Our starting design is a nanobody, a single antibody domain, modelled against 4a-hydroxytetrahydrobiopterin dehydratase from a Verrucomicrobiales bacterium.

Here is the nanobody: QVQLVESGGGLVQAGGSLRLSCAASGFTSNRYQAYWYRQAPGKEREWVAAIIWDGDFTEYADSVKGRFTISRDNAKNTVYLQMNSLKPEDTAVYYCYVDPRNSYWGQGTQVTVSA

And here is its target: MPVKITDDQLPRLLHDHPGWTVEGGQLARVFVFGSYLDGVEFARRVAIEAEALNHHPDIHIGWRKVTLRVSTHSAMAITTLDFDFVERAGAVWAAFAGS

Computed backbone of the complex, before any changes:
């Protein structure tokens, strides 16, 4: 079901999701918040989406900062499932952008 | 609609300083988070710094902590990146990014640090 993202496809997909980068073979993004608790709530809502996809990022909650990192370990690659997660994380983030 | 224009790049010797600017227009509110990213030739784009809309919180990538300072002037709707103690590995095109609803990258501004 997950399809590996090819080297040709990756730049276009990253262009369409401009806050996301590739670090150590994973998609990664840093989010900053007006309060620590907003970051915790963002992480909670992201975790709900991850459960729904049955595909889970690493979530690092720091002081007013949340870092998400995701890849498909079974494929040892970034796949379409990782970008499905990116789309859902973006939808969650929309409630917090500008807060 | 939102427009972002980066400027302030150039050629500088190692140990030198530069100040980058990101002029933002078209915002109906200044309540947005702002970020700097950079991309060196042949490398992936990486996050550099972030600032909350009121300026009371900033955060940095480990590679630039203590050398770079992000700031903003909300009256001018402008975000800055003060870069001190520059190293050759800081050579990159630097990009400004705000609010995911405005998902555009400008052309960026080139910073070149010679040994």
């Amino acid at each position: 079901m997950p399809v590996k993202i090819t080297d040709d496809q990756l730049p276009r997909l990253l262009h369409d999701h401009p806050g996301w980068t590739v670090e150590g073979g994973q998609l990664a993004r840093v989010f900053v918040f007006g309060s620590y608790l907003d970051g915790v709530e963002f992480a909670r809502r992201v975790a709900i989406e991850a459960e729904a996809l049955n595909h889970h990022p690493d979530i690092h909650i720091g002081w007013r900062k949340v870092t998400l990192r995701v890849s498909t370990h079974s494929a040892m690659a970034i796949t379409t499932l990782d970008f499905d997660f990116v789309e859902r994380a973006g939808a969650v983030w929309a409630a917090f952008a500008g807060s | 609609q939102v427009q972002l224009v980066e400027s302030g790049g150039g050629l500088v010797q190692a140990g030198g300083s530069l100040r980058l600017s990101c002029a933002a227009s078209g915002f109906t509110s200044n309540r947005y988070q702002a970020y700097w990213y950079r991309q060196a030739p042949g490398k992936e784009r990486e996050w550099v710094a972030a600032i909350i809309w009121d300026g009371d919180f900033t955060e940095y990538a480990d590679s630039v902590k203590g050398r770079f300072t992000i700031s903003r002037d909300n009256a001018k709707n402008t975000v800055y990146l003060q870069m001190n103690s520059l190293k050759p590995e800081d050579t990159a095109v630097y990009y400004c990014y705000v609010d995911p609803r405005n998902s555009y990258w400008g052309q960026g501004t080139q910073v070149t640090v010679s040994a």

Residues are numbered sequentially along each chain, so the numbers follow no antibody scheme. Every verdict on binding comes from a computed assessment of a predicted structure, and nothing is measured.

The binder uses its three variable loops, the CDRs, together with its framework. Gln33 and Tyr35 of CDR1 and Ala50 and Phe57 of CDR2 gather around target Val32, with binder Ile52 alongside. Binder Asp56 and Glu59 form salt bridges with target Arg64 and Lys65, respectively. On a second patch, framework Tyr37 and Trp105 and CDR3 residues Tyr97 and Ser103 cover the target loop at Pro18 and Gly19. Each round makes a mutation in the running best and compares the two designs.

## Round 1: Ser103 to Asp

We begin in CDR3, where Ser103 rests against target Pro18, and change it to Asp. The variant ranks worse. Asp hardly reaches the proline, and binder Gln33 moves its hydrogen bond from the backbone of target Gly98 to that of Val32. A charged group is probably a poor neighbour for the nonpolar proline ring.

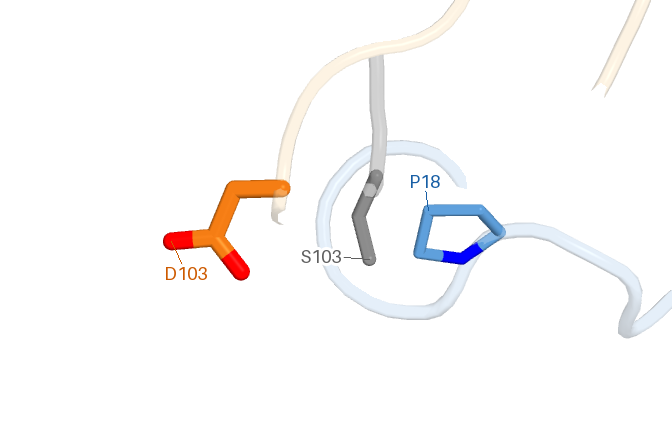
Ser103 to Asp beside target Pro18, with the old side chain in gray, the new one in orange and the target in blue. Each close-up shows one of several predicted models, with close polar atoms joined by dashes; the text goes by what most predictions agree on, which may be fewer bonds.

## Round 2: Asp99 to Glu

Asp99 in CDR3 only grazes target Ala97, and Glu extends its charge by one carbon. This mutation is predicted to destabilize the complex. Yet Glu gains a salt bridge with target Arg29 and both packs against and hydrogen bonds to target Trp93. Binder Gln33 loses its bond to target Gly98, but the contacts don't clearly explain the result.

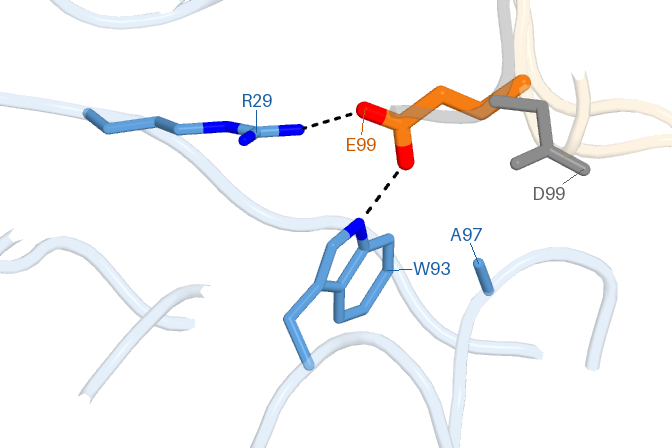
Asp99 to Glu, with target Arg29, Trp93 and Ala97.

## Round 3: Ile52 to Asn

In CDR2, Ile52 lies against target Phe33 and Gly34. We swap it for Asn, similar in size but polar, and the design ranks far worse. Asn only skims the surface, and binder Tyr35 loses its packing against target Val32. The likely cost is the loss of a close hydrophobic fit.

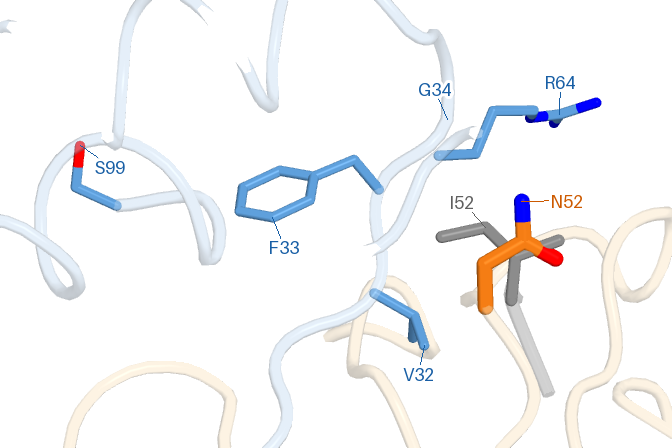
Ile52 to Asn, near target Val32, Phe33, Gly34 and Arg64.

## Round 4: Tyr97 to Met

Now take Tyr97 to Met, at a CDR3 position covering target Pro18 and Gly19. The variant is predicted to bind more tightly and becomes the running best. Met covers the same residues, while new hydrogen bonds reach the target backbone, from binder Gln33 and Tyr35 to Val32 and from binder Arg45 to Trp20. A slimmer, flexible side chain may let the whole face settle closer.

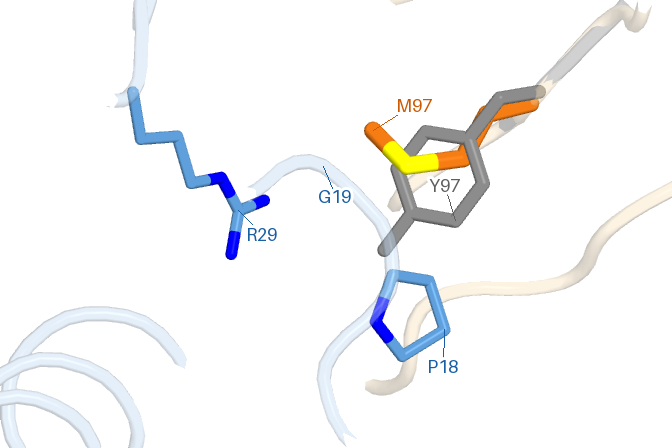
Tyr97 to Met, with target Pro18, Gly19 and Arg29.

## Round 5: Pro100 to Ser

Pro100 in CDR3 brushes target Ala97 and Gly98. Replacing it with Ser leaves the ranking about the same, so Pro stays. Ser makes only faint contact with target Trp93 and Ala97, which suggests that neither side chain contributes much. Binder Trp105 gains contact with target Gly19, perhaps offsetting hydrogen bonds lost by binder Arg45.

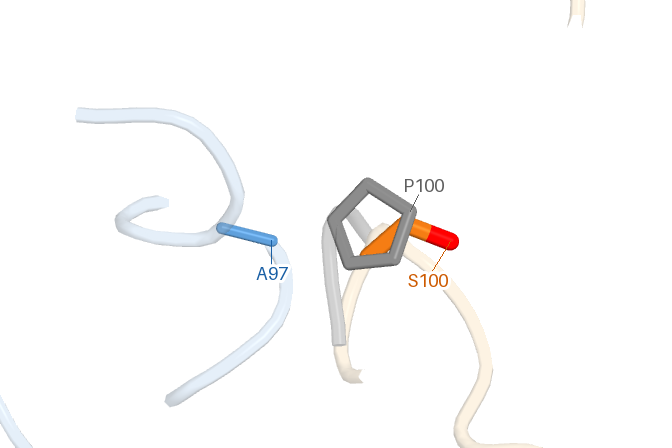
Pro100 to Ser, beside target Ala97.

## Round 6: Ile52 to Ser

In the running best, Ile52 sits against target Val32 and Phe33. With the small, polar Ser in its place, the design is predicted to bind more weakly. Ser scarcely reaches either residue, and the salt bridge with target Arg64 passes from binder Asp56 to Asp54. Ser probably offers too little nonpolar surface to fill the space.

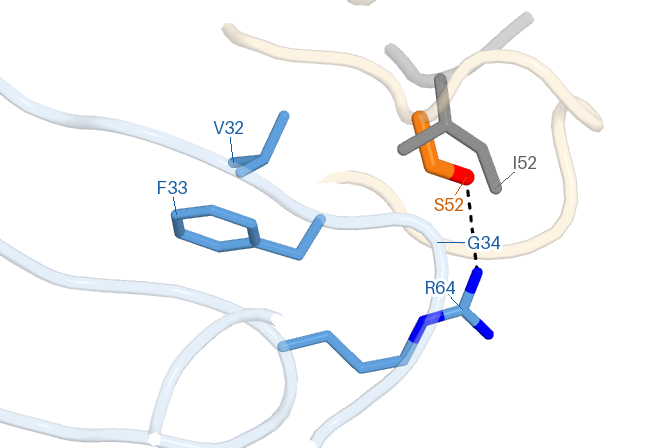
Ile52 to Ser, with target Val32, Phe33, Gly34 and Arg64.

## Round 7: Arg31 to Lys

Arg31 to Lys keeps a positive charge in CDR1, where Arg lightly touches target Ser99. Predicted binding is essentially unchanged, and we keep Arg. Lys has an equally faint contact with target Gly98, so this edge of the interface seems indifferent to the swap.

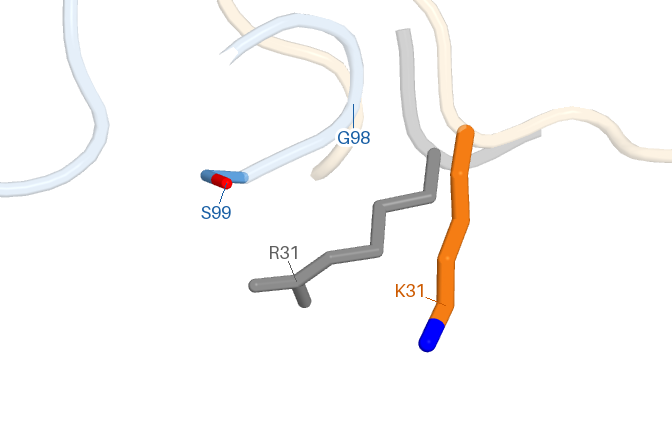
Arg31 to Lys, near target Gly98 and Ser99.

## Round 8: Asp56 to Tyr

Asp56 in CDR2 forms a salt bridge with target Arg64. What happens if it becomes Tyr? The design ranks worse. Tyr finds no lasting partner on the target, and binder Met97 loses contact with target Gly19. The simplest reading is that a charge pair is given up for nothing in return.

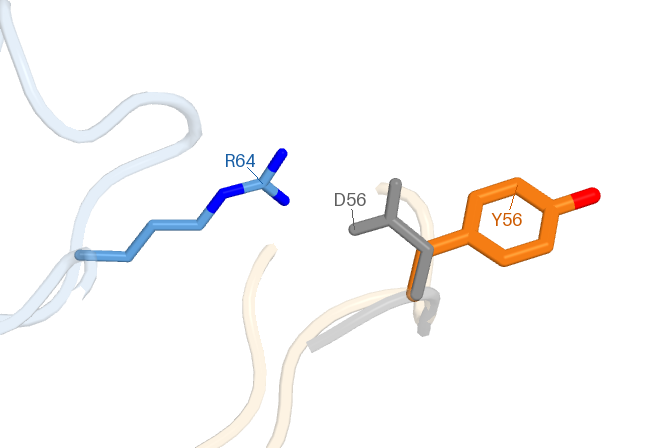
Asp56 to Tyr, with target Arg64.

## Round 9: Tyr35 to Arg

Tyr35 in CDR1 both leans on target Val32 and hydrogen bonds to its backbone. Changing it to Arg is predicted to destabilize the complex severely. The binder can no longer be placed reliably, so there are no new contacts to read. Burying a charge beside a valine is a plausible cause.

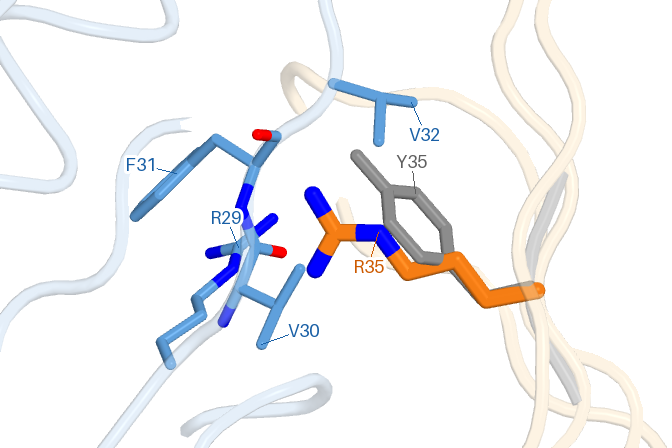
Tyr35 to Arg, laid onto the earlier design's pose, with target Arg29, Val30, Phe31 and Val32.

## Round 10: Phe57 to Thr

Next is Phe57 to Thr, in CDR2, where the ring spans target Val32, Trp63 and Arg64. This variant ranks far worse, and how it would sit on the target is uncertain. Short, branched Thr presumably cannot cover the surface that a broad aromatic ring does.

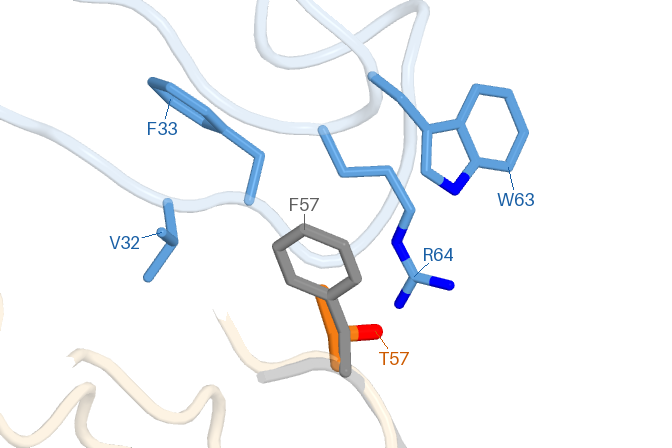
Phe57 to Thr, overlaid on the earlier design's pose, with target Val32, Phe33, Trp63 and Arg64.

## Round 11: Ile52 to Asn, with Met97

We revisit Ile52 to Asn, now with Met97 in the binder and Ile52 resting on target Val32 and Phe33. The variant is predicted to bind far more weakly. Asn merely brushes target Gly34 and Arg64, and Met97 slips off target Gly19. Getting this result in both backgrounds suggests a local mismatch between the polar amide and this surface.

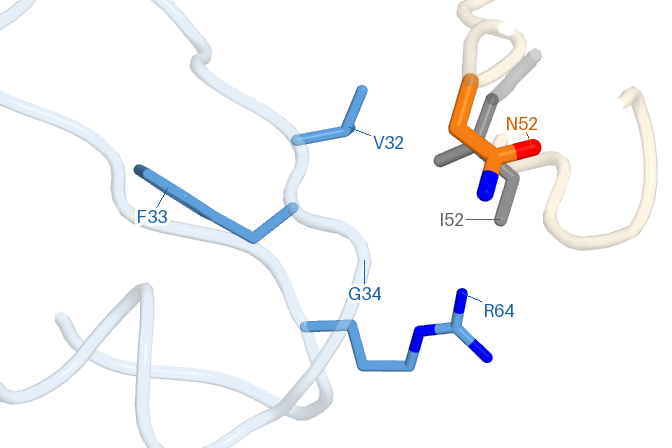
Ile52 to Asn, with target Val32, Phe33, Gly34 and Arg64.

## Round 12: Tyr35 to Met

Tyr35 to Met puts a flexible, nonpolar chain where the binder packs against target Val32 and bonds to its backbone. The result ranks worse. Met contacts target Val30 instead, and the hydrogen bond is gone. The setback is milder than with Arg, so hydrophobicity seems to supply only part of what Tyr offers.

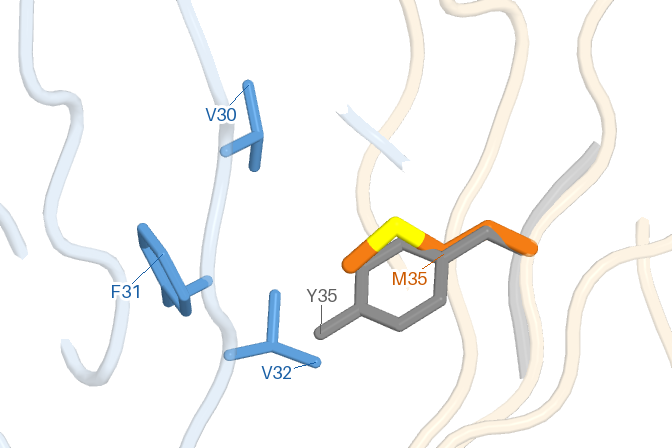
Tyr35 to Met, beside target Val30, Phe31 and Val32.

## Round 13: Ile52 to Arg

Ile52 to Arg brings length and positive charge to the binder's contact with target Val32 and Phe33. Much weaker binding is predicted, and no dependable arrangement of the complex emerges. Arg may crowd the site, and nearby target Arg64 may repel it.

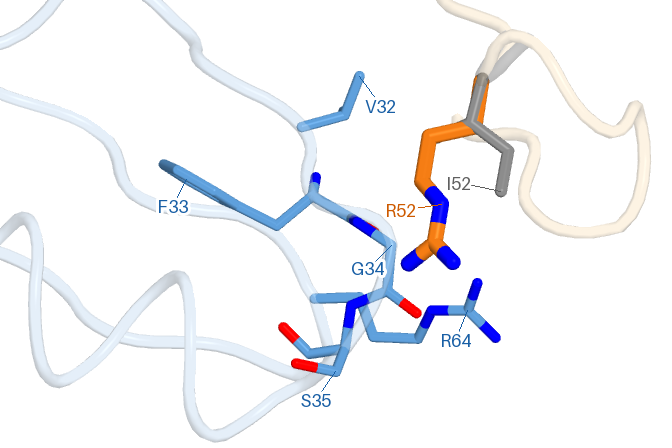
Ile52 to Arg, placed on the earlier design's pose, with target Val32, Phe33, Gly34, Ser35 and Arg64.

## Round 14: Ile52 to Pro

Ile52 to Pro keeps a nonpolar residue facing target Val32 and Phe33, but closes it into a ring. The design ranks far worse. Pro packs only against Val32, binder Gln33 loses its bond to that residue's backbone, and binder Met97 leaves target Gly19. Proline probably reaches less far and distorts the binder's backbone, so shape seems to matter as well as chemistry.

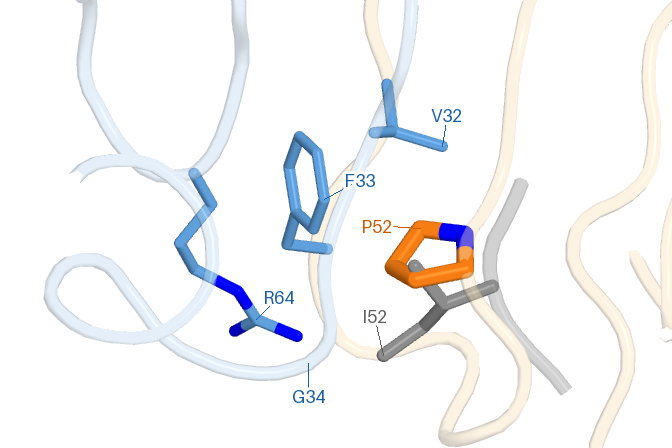
Ile52 to Pro, near target Val32, Phe33, Gly34 and Arg64.

## Round 15: Ser103 to Thr

Back in CDR3, Ser103 to Thr adds a methyl group to the residue touching target Pro18. The two designs rank about level, and Ser stays. Thr meets the proline as Ser does, and its extra methyl apparently finds nothing useful to do.

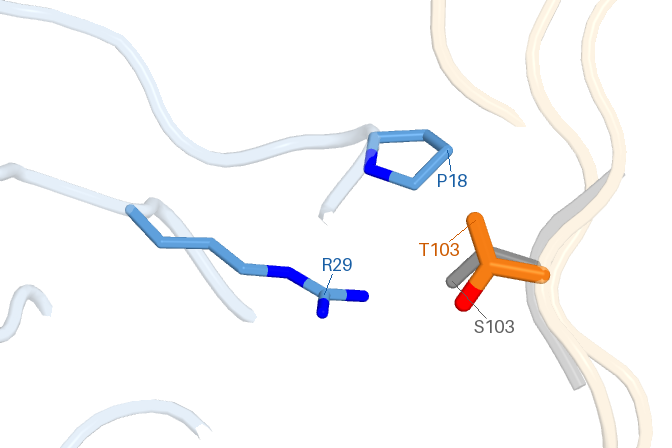
Ser103 to Thr, with target Pro18 and Arg29.

## Round 16: Ala50 to Asp

Ala50 in CDR2 tucks its methyl against target Val32. Mutating it to Asp is predicted to destabilize the complex greatly, leaving the binder's position in doubt. A larger, charged group would probably have to shed its water in a tight, nonpolar space.

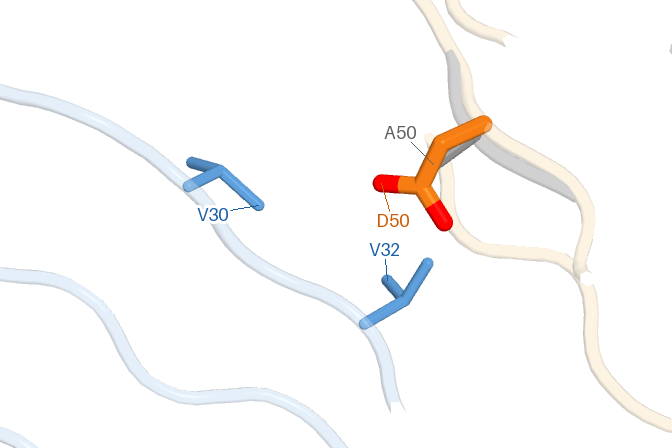
Ala50 to Asp, superimposed on the earlier design's pose, with target Val30 and Val32.

## Round 17: Ser103 to Gly

Ser103 to Gly removes the binder side chain that rests on target Pro18. The design ranks better and becomes the running best. Gly hardly touches the proline, but framework Trp105 now reaches target Gly19, and framework Trp47 reaches target Lys65. Meanwhile binder Arg45 loses its hydrogen bonds to the target backbone, and binder Glu59 its salt bridge. Gly may give the framework room to settle that Ser, Thr and Asp do not.

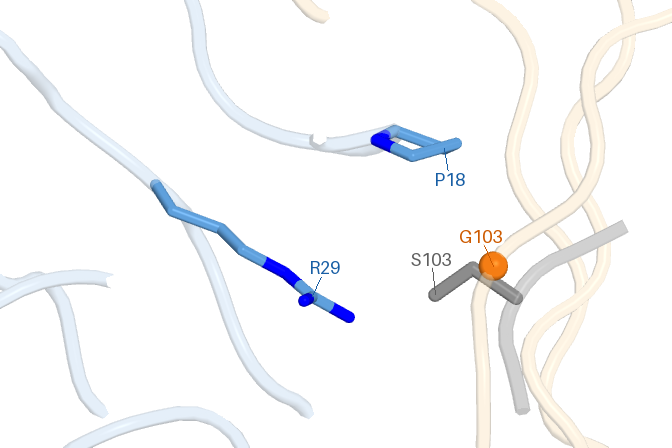
Ser103 to Gly, with target Pro18 and Arg29.

## Round 18: Pro100 to Gly

Pro100 to Gly loosens CDR3 where it only grazes target Ala97 and Gly98. The mutation is predicted to stabilize the complex, and we keep it. The Gly100 backbone now hydrogen bonds to target Trp93, although binder Gln33 loses a bond to target Ser99. Ser made little difference here, in an earlier background, so the gain may depend on a backbone shape that glycine adopts more easily.

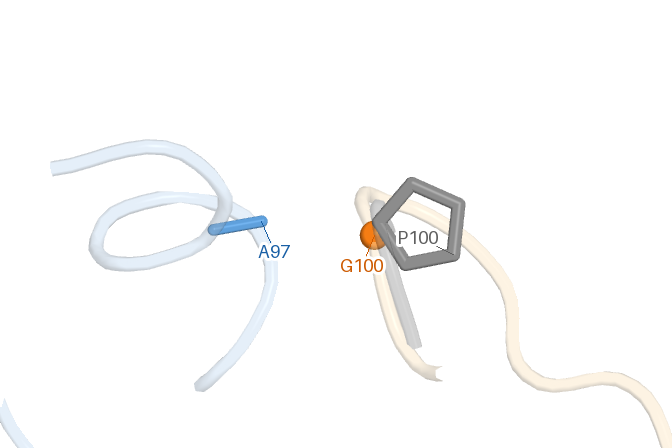
Pro100 to Gly, beside target Ala97.

## The resulting design

The overall best carries Tyr97 to Met, Ser103 to Gly and Pro100 to Gly, all in CDR3. It ranks far better than the start, and its interface is predicted with confidence.

Here is its sequence: QVQLVESGGGLVQAGGSLRLSCAASGFTSNRYQAYWYRQAPGKEREWVAAIIWDGDFTEYADSVKGRFTISRDNAKNTVYLQMNSLKPEDTAVYYCMVDGRNGYWGQGTQVTVSA

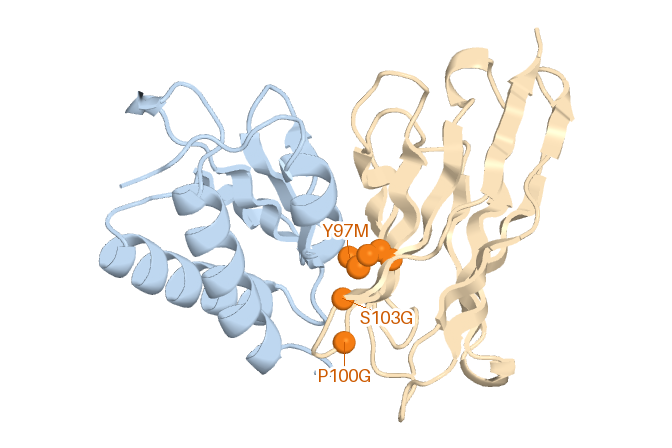
The whole final complex, with the target in pale blue, the binder in pale orange and the side chains that differ from the start as orange spheres.

So what does this target want? The predictions favor a snug, largely nonpolar cluster around target Val32. On the binder, that means Tyr35 for its ring and hydrogen bond, small Ala50, branched Ile52 and aromatic Phe57, with Gln33 also bonding to the target backbone. Every replacement tried at 35, 50, 52 and 57 ranks worse, so avoid adding charge to this cluster, shrinking its aromatics, or putting polar residues or proline at 52. At the rim, binder Asp56 is favored over Tyr, though its salt bridge is not among the final contacts.

At the target's Pro18 loop, the predictions favor flexible, nonpolar Met at binder position 97 and no side chain at 103, where Asp is one to avoid. Framework Tyr37 and Trp105 cover the loop alongside them. Near target Trp93, the preference is for Gly at binder position 100 and Asp over Glu at 99; in the final model, Asp99 itself reaches target Arg29 and Trp93. In short, the predictions favor an intact hydrophobic cluster in CDR1 and CDR2, paired with a lean, flexible CDR3.